A nanobody against a Phytophthora cinnamomi effector

A tryptophan sits in one of the target's helices, sharing a greasy patch with a phenylalanine and several leucines, next to a loop carrying acidic side chains. That is our site, on a putative secreted RxLR effector from Phytophthora cinnamomi. Every structure and outcome here is a computer prediction, and none has been measured.

Here is the target: MASGGNTADDAFKLLKLNKAGDDLLISPLLDPWSTYMQIANKENPAKKTTLFATLTAHYSDDALARMIEAAKKVKSKANTAKRVEVAQIQTWLGNKQTPGDVFKLLKLDNAVDDVLTSPALNTWSNYLNAFNKETEV

And here is the starting nanobody: EVQLVESGGGLVQPGGSLRLSCAASGFTSDYSFMSWVRQAPGKGLEWVSYIIAGINYINYADSVKGRFTISRDNSKNTLYLQMNSLRAEDTASYYCARLDLQNLDNLVWGQGTLVTVSS

Modelled complex:
């Protein structure tokens, strides 16, 4: 049923979720896609993927941070947004990224006049707290 | 309980130099946004320069690049702004500001110091 042309990633692109930008996690198409992904994963385990793996294949770290913050403002999507944020932070911790590394990955070094208004600043602040917990204990 | 006190303002001729200081007390943050902001007479606030302590990231407004240098002395908890090649448009009250980047709700301002550039 699922073939090489009908992977979860193919469906993501066909639904134009790869072009949804900051609205991705609040898109009404995300739930139908997630259902398709689960079916495709069962039928072809060799091409299995996850929501987070699909997101990182299509979106940079700064784009992910912005869509996460936008989705946190929508009650029905906030829990999913927080889980995606945790995954992003755990990935940086696992890769041993420093606070300076993540500052650049979030493109906060490009936000000359806007660093305090960037949605990604909240993500970086959350990372600072997670990073400090790893080094304190 | 962070307190910021600016000093070093005064009257200076165009082309001259001044060094502003911002003495901080009561803070030990590893990750601070520390900034200079100015307000010219009758104008709104204009961001001048900032430093992100902890990662030593520094940035300047285009209007001051190459003329102003921001720096910190951790041993004295003091932020500096070295202002060279001063122009009449640099006339303003200069404020120091600090934000704790691990808690994003503790923005603190100093009282300001006046810089007047006039011949």
């Amino acid at each position: 049923m699922a073939s090489g042309g009908n992977t979860a990633d193919d469906a993501f692109k066909l639904l134009k979720l790869n072009k949804a930008g900051d609205d991705l996690l609040i898109s009404p198409l995300l739930d139908p896609w997630s259902t398709y992904m689960q079916i495709a994963n069962k039928e072809n385990p060799a091409k299995k993927t996850t929501l987070f793996a699909t997101l990182t294949a299509h979106y940079s770290d700064d784009a992910l941070a912005r869509m996460i913050e936008a989705a946190k403002k929508v009650k029905s999507k906030a829990n999913t947004a927080k889980r995606v944020e945790v995954a992003q932070i755990q990935t940086w911790l696992g890769n041993k990224q420093t606070p300076g590394d993540v500052f650049k990955l979030l493109k906060l070094d490009n936000a000359v006049d806007d660093v305090l208004t960037s949605p990604a600043l909240n993500t970086w602040s959350n990372y600072l707290n997670a990073f400090n917990k790893e080094t304190e204990v | 309980e962070v307190q910021l006190v600016e000093s070093g303002g005064g009257l200076v001729q165009p082309g001259g130099s001044l060094r502003l200081s911002c003495a901080a007390s009561g803070f030990t943050s590893d990750y601070s946004f520390m900034s200079w902001v100015r307000q010219a007479p009758g104008k709104g606030l204009e961001w001048v320069s900032y430093i992100i302590a902890g990662i030593n990231y520094i940035n300047y407004a285009d209007s001051v690049k190459g003329r102003f240098t921001i720096s910190r002395d951790n041993s004295k908890n003091t932020l500096y702004l070295q202002m060279n090649s001063l122009r009449a448009e640099d006339t303003a009250s200069y404020y120091c500001a600090r934000l704790d980047l691990q808690n994003l709700d503790n923005l603190v301002w100093g009282q300001g110091t006046l810089v007047t550039v006039s011949s």

Numbering runs sequentially along each chain, without an antibody scheme. The binder's CDR1 covers target P99, V115, L116 and L128. CDR2 reaches target F103, the tryptophan W124 and the loop from D109 to V115, while CDR3 lies along the target helix from L121 to N129. All swaps are in the binder, and each trial is compared with the parent, meaning the best design so far.

Trial 1. The Y31->A/I55->V variant is predicted to bind far less avidly than the parent. In the parent, Y31 of CDR1 rests on target P99 and L128, and I55 of CDR2 nestles among target P99, G100, F103 and W124. Both swaps remove hydrophobic bulk, which may be why the variant has no reliable docking position.

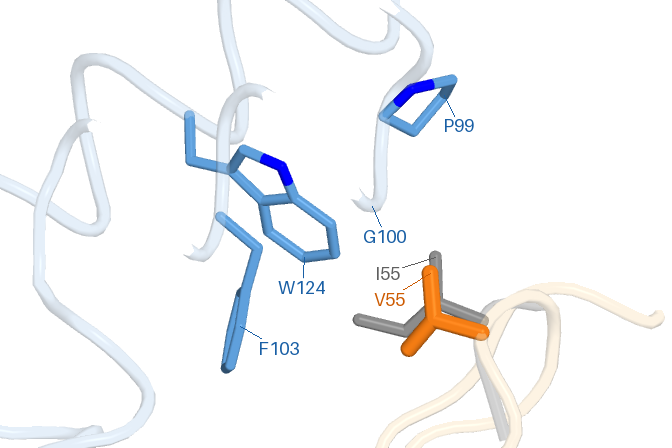
I55->V laid onto the parent's pose near target P99, G100, F103 and W124, with the old side chain gray, the new one orange and target residues blue. Dashes in these pictures mark polar contacts in a single prediction; the text goes by what most predictions agree on, which may be fewer bonds.

Trial 2. With F33->V/L104->W, the binder is expected to bind much less avidly. F33 in CDR1 covers target V115 and L116, and L104 in CDR3 lies against target L121, N122 and S125. Valine could fall short, or tryptophan could crowd the helix, but the modelled complex is too uncertain to say.

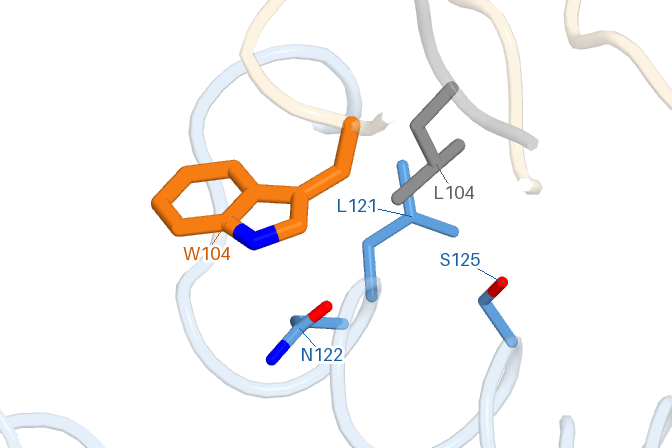
L104->W beside target L121, N122 and S125.

Trial 3. Engagement of the target by the Y50->H/L99->I variant is predicted to wane. In CDR3, I99 now leans on target L116, which leucine only grazed. But histidine in CDR2 lets go of target V115, and framework W47 loses target V112 and D113. The looser hold on this loop seems to outweigh the gain.

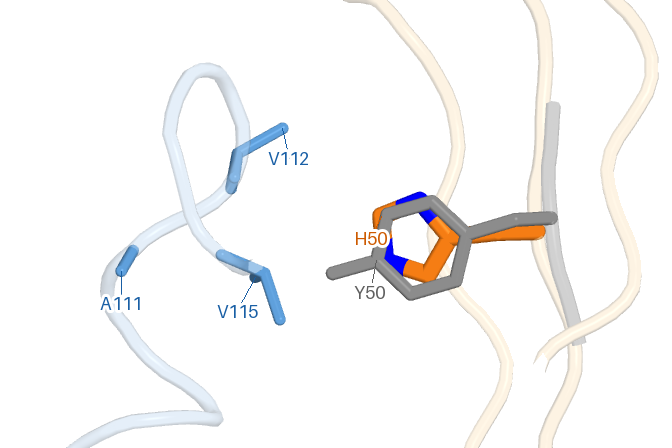
Y50->H near target A111, V112 and V115.

Trial 4. What F33->R/Y57->T does, basically, is cut predicted binding sharply. Y57 in CDR2 normally touches target F103 and D109 and hydrogen-bonds to the D109 backbone. Threonine is much shorter, and arginine brings a charge to the oily target pair V115 and L116. Either could explain why no convincing complex forms.

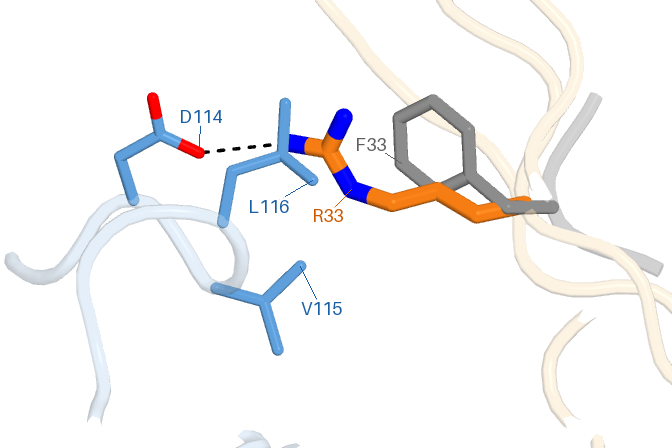
F33->R beside target D114, V115 and L116.

Trial 5. Y50->L/I55->F is expected to bind far more weakly than the parent. It takes away the ring over target V115 and puts a new ring into isoleucine's niche by target F103 and W124. The model cannot place this binder with confidence. Both residues stay hydrophobic, so shape probably matters too.

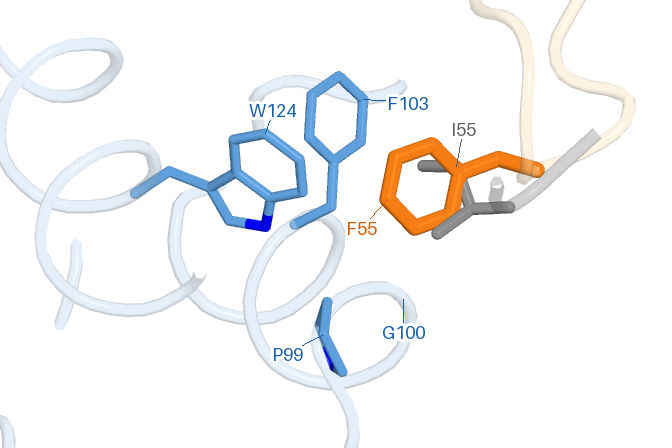
I55->F beside target P99, G100, F103 and W124.

Trial 6. With Y31->L/Y57->V, the binder is predicted to lose much of its grip. One tyrosine leaves target P99 and L128, and the other leaves target F103 and D109, taking its hydroxyl with it. Smaller aliphatic side chains perhaps cannot span these surfaces, though the docking is too doubtful to show that.

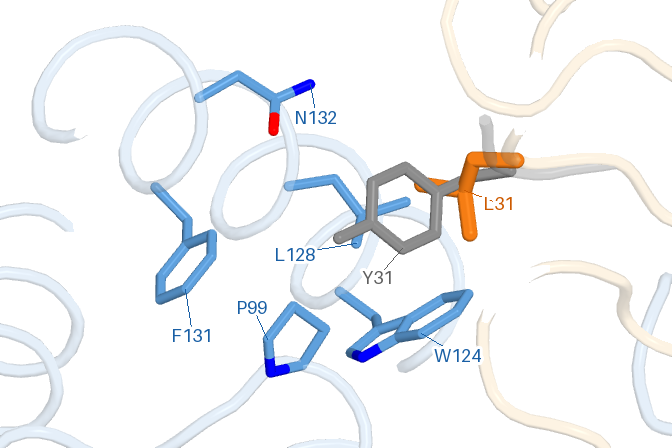
Y31->L laid onto the parent's pose near target P99, W124 and L128.

Trial 7. Predicted engagement by Y31->F/Q102->V falls steeply. Position 31 loses only a hydroxyl, but valine cannot make the side-chain hydrogen bond from Q102, in CDR3, to target N129. That makes Q102->V a tempting suspect, although without a trustworthy structure we cannot clear either swap.

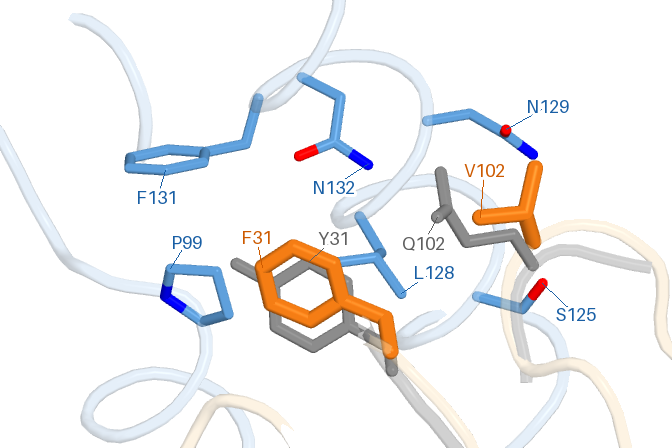
Q102->V and Y31->F near target P99, S125, L128 and N129.

Trial 8. What D30->E/A53->P does, basically, is boost predicted binding, so this becomes the parent. Neither position, in CDR1 and CDR2 respectively, steadily touches the target before or after. Elsewhere, binder N59 gains a hydrogen bond to the backbone of target N110, while W47 loses target V112 and I52 loses target W124. Proline may stiffen CDR2, but the contacts do not really explain the gain.

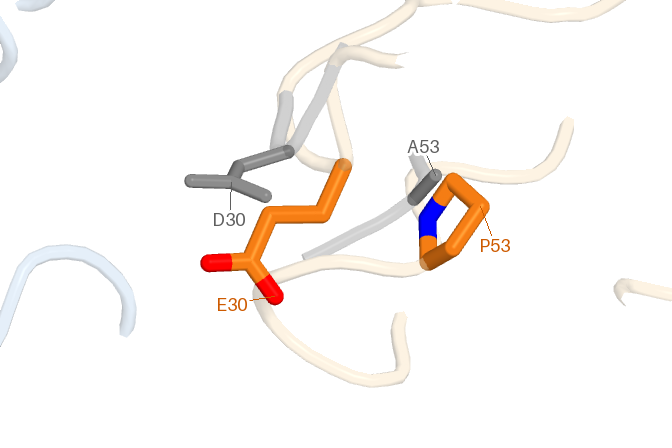
D30->E and A53->P, with no target residue close enough to draw.

Trial 9. The Y31->L/Y50->F variant is predicted to bind far less avidly than this new parent. Y50 now lies on target V112 as well as V115, and phenylalanine keeps its ring but drops the hydroxyl. No dependable arrangement emerges. Leucine at 31 also appeared in trial 6, so poorer coverage of target P99 and L128 could be the common cause.

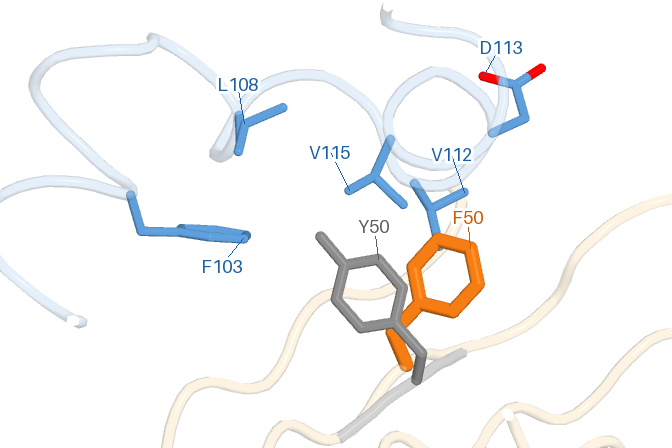
Y50->F laid onto the parent's pose near target F103, V112 and V115.

Trial 10. With Y31->W/F33->M, the binder is predicted to bind more avidly, and we carry both swaps forward. W31 keeps target P99 and L128, M33 keeps target V115 and L116, and binder W47 regains target V112. Plausibly the broader ring covers its patch better, or flexible methionine molds to the branched side chains. We cannot divide the credit.

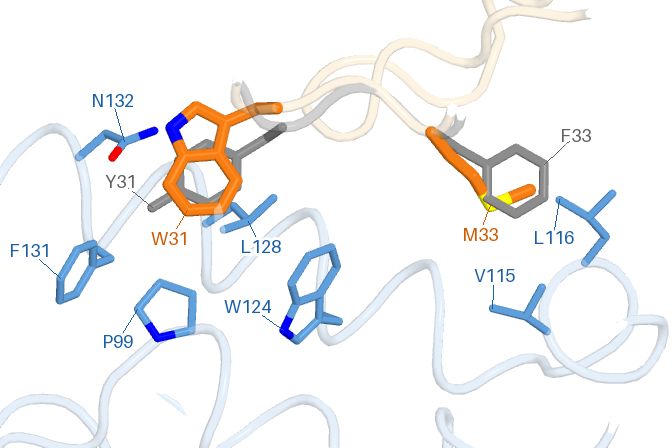
Y31->W and F33->M near target P99, V115, L116 and L128.

Trial 11. Engagement by I55->L/Y57->L is predicted to stay about the same, and we keep the parent. L55 holds target P99, F103 and W124 but leaves G100. L57 holds target F103 but gives up D109, hydrogen bond included. So that bond looks dispensable, at least in this pairing.

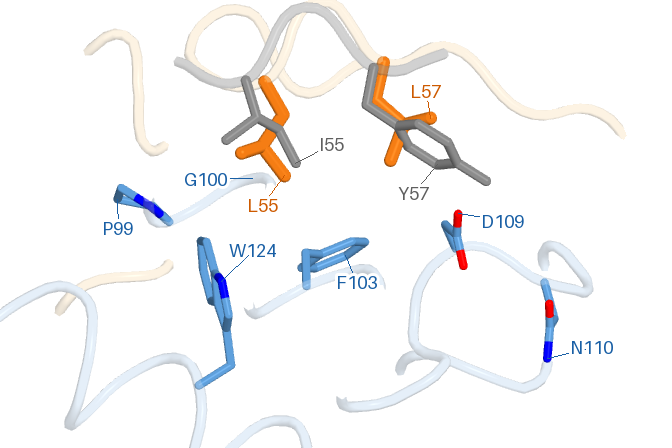
I55->L and Y57->L near target P99, F103, D109 and W124.

Trial 12. What L99->D/L101->Y does, basically, is slash expected binding. In the parent's CDR3, L99 brushes target L116 and L121, while L101 sits on target W124 and hydrogen-bonds through its backbone to target S125. A charge beside leucines, or a bulky ring against the tryptophan, could be why the variant finds no settled position.

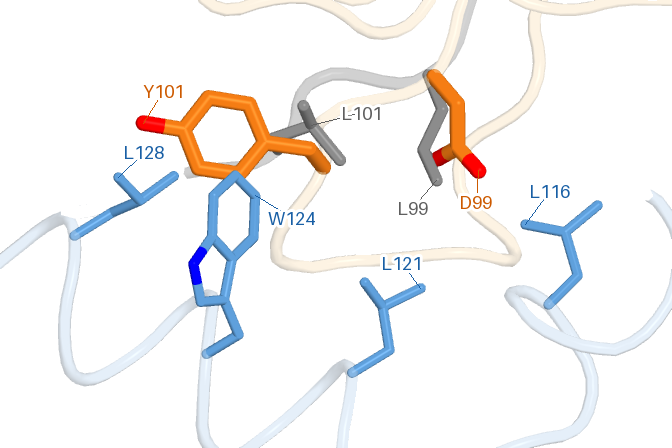
L101->Y and L99->D laid onto the parent's pose near target L116, L121, W124 and L128.

Trial 13. I55->K/L101->I is predicted to bind far less well than the parent. Both original residues touch target W124. Lysine brings charge to that nonpolar patch, and isoleucine branches close to the backbone that bonds to target S125. These are only candidate explanations, since the model offers no credible complex.

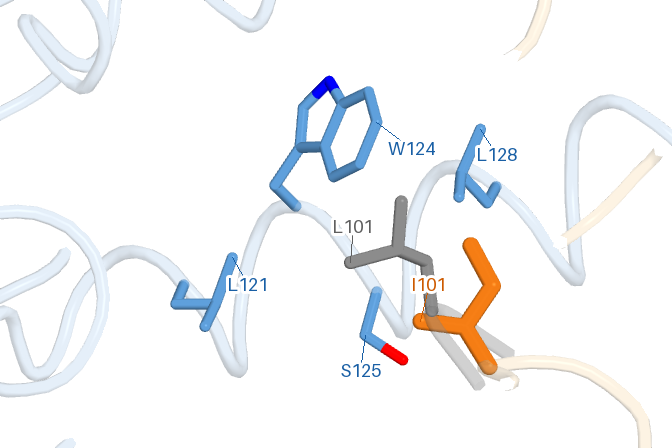
L101->I laid onto the parent's pose near target L121, W124, S125 and L128.

Trial 14. With I55->F/Y57->N, the binder is expected to bind much more weakly. F55 keeps target G100, F103 and W124 but misses P99. N57 keeps target F103 but loses D109 and the hydrogen bond, and binder W47 slips off target V112. Trial 11 tolerated losing D109, so the ring at 55 or the small polar residue at 57 is the likelier problem.

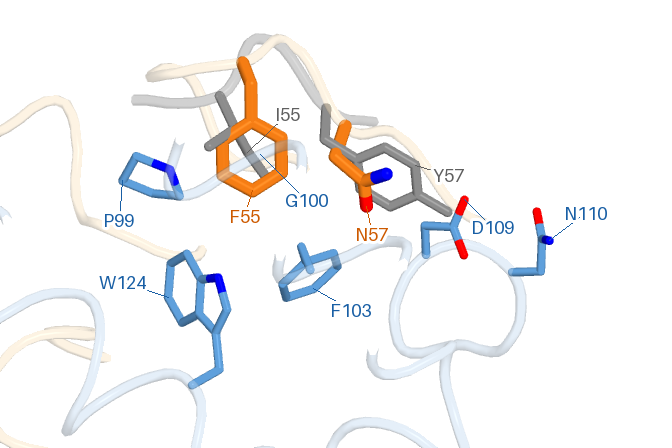
I55->F and Y57->N near target P99, F103, D109 and W124.

Trial 15. Computed engagement by N59->I/L104->N drops heavily. N59 in CDR2 touches target V112 and bonds to the target N110 backbone, and isoleucine has no polar group to offer there. Asparagine, meanwhile, presumably suits target L121 less well than leucine does. Where this variant would sit is unclear.

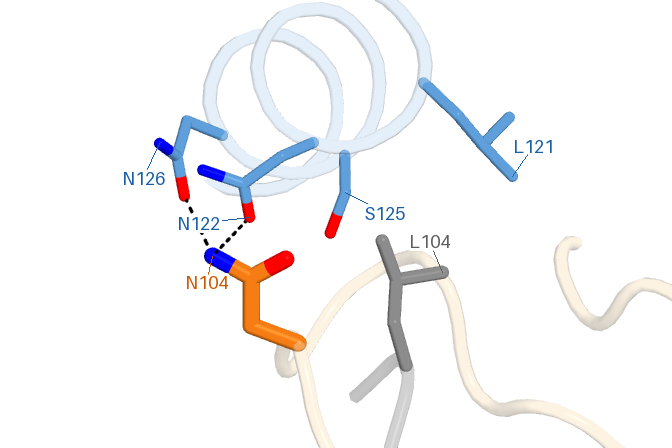
L104->N beside target L121, N122, S125 and N126.

Trial 16. What Y57->R/N59->I does, basically, is greatly reduce predicted binding. Arginine near target D109 might suggest a salt bridge, but no well-defined complex appears. The pair removes both the ring on target F103 and the amide that bonds to target N110, and either loss could matter.

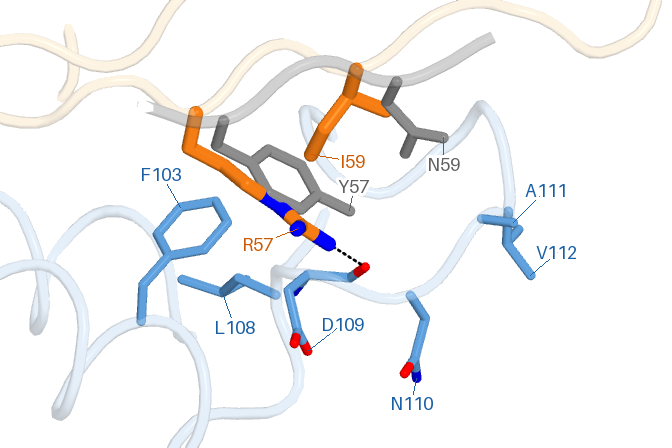
N59->I and Y57->R near target F103, D109, N110 and V112.

Trial 17. The Y57->W/N59->E variant is predicted to bind less avidly than the parent. W57 keeps target F103 and D109 and adds target K104, and E59 still touches target V112. Yet the hydrogen bonds to the target backbone at D109 and N110 both disappear, and glutamate brings negative charge to an acidic loop. The extra contact apparently does not compensate.

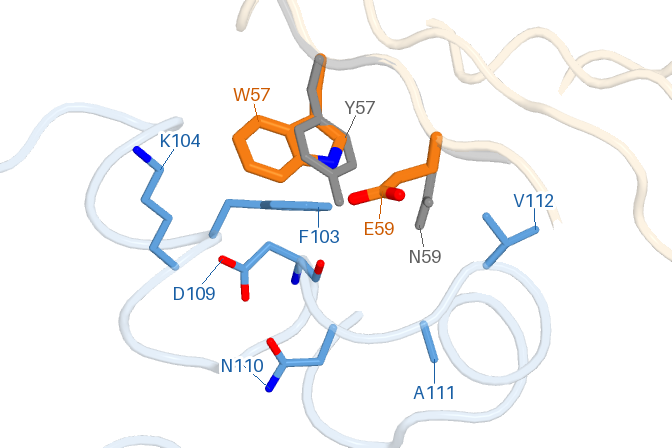
Y57->W and N59->E near target F103, K104, D109, N110 and V112.

The best design overall is the one from trial 10, carrying D30->E/Y31->W/F33->M/A53->P. It has a confidently modelled interface and is predicted to bind far better than the start.

Here is its sequence: EVQLVESGGGLVQPGGSLRLSCAASGFTSEWSMMSWVRQAPGKGLEWVSYIIPGINYINYADSVKGRFTISRDNSKNTLYLQMNSLRAEDTASYYCARLDLQNLDNLVWGQGTLVTVSS

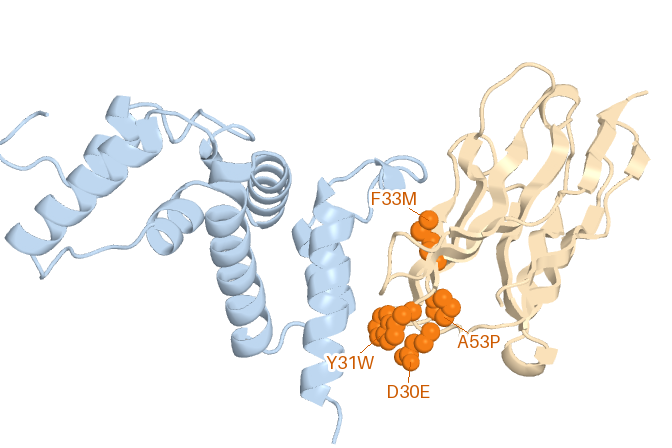
The whole final complex, with the target pale blue, the binder pale orange and side chains that differ from the start as orange spheres.

So what does this target want? Remembering that every swap came paired, the predictions favor a close-fitting hydrophobic surface. That means a broad aromatic at binder position 31, over target P99 and L128, and methionine at 33, over target V115 and L116. Around target F103 and W124, they favor isoleucine or leucine at 55 and tyrosine or leucine at 57, supported by binder I52 and L101.

Along the target loop, they favor keeping binder W47 and Y50 over the valines, with N59 bonding to the backbone. Along the target helix, they favor keeping Q102 for target N129 and L104 for target L121. Binder E30 and P53 are worth retaining together, although they lie off the interface.

The predictions discourage small residues at 31 or 57, a ring at 55, charges against the greasy patches, and giving up the amides at 59 and 102.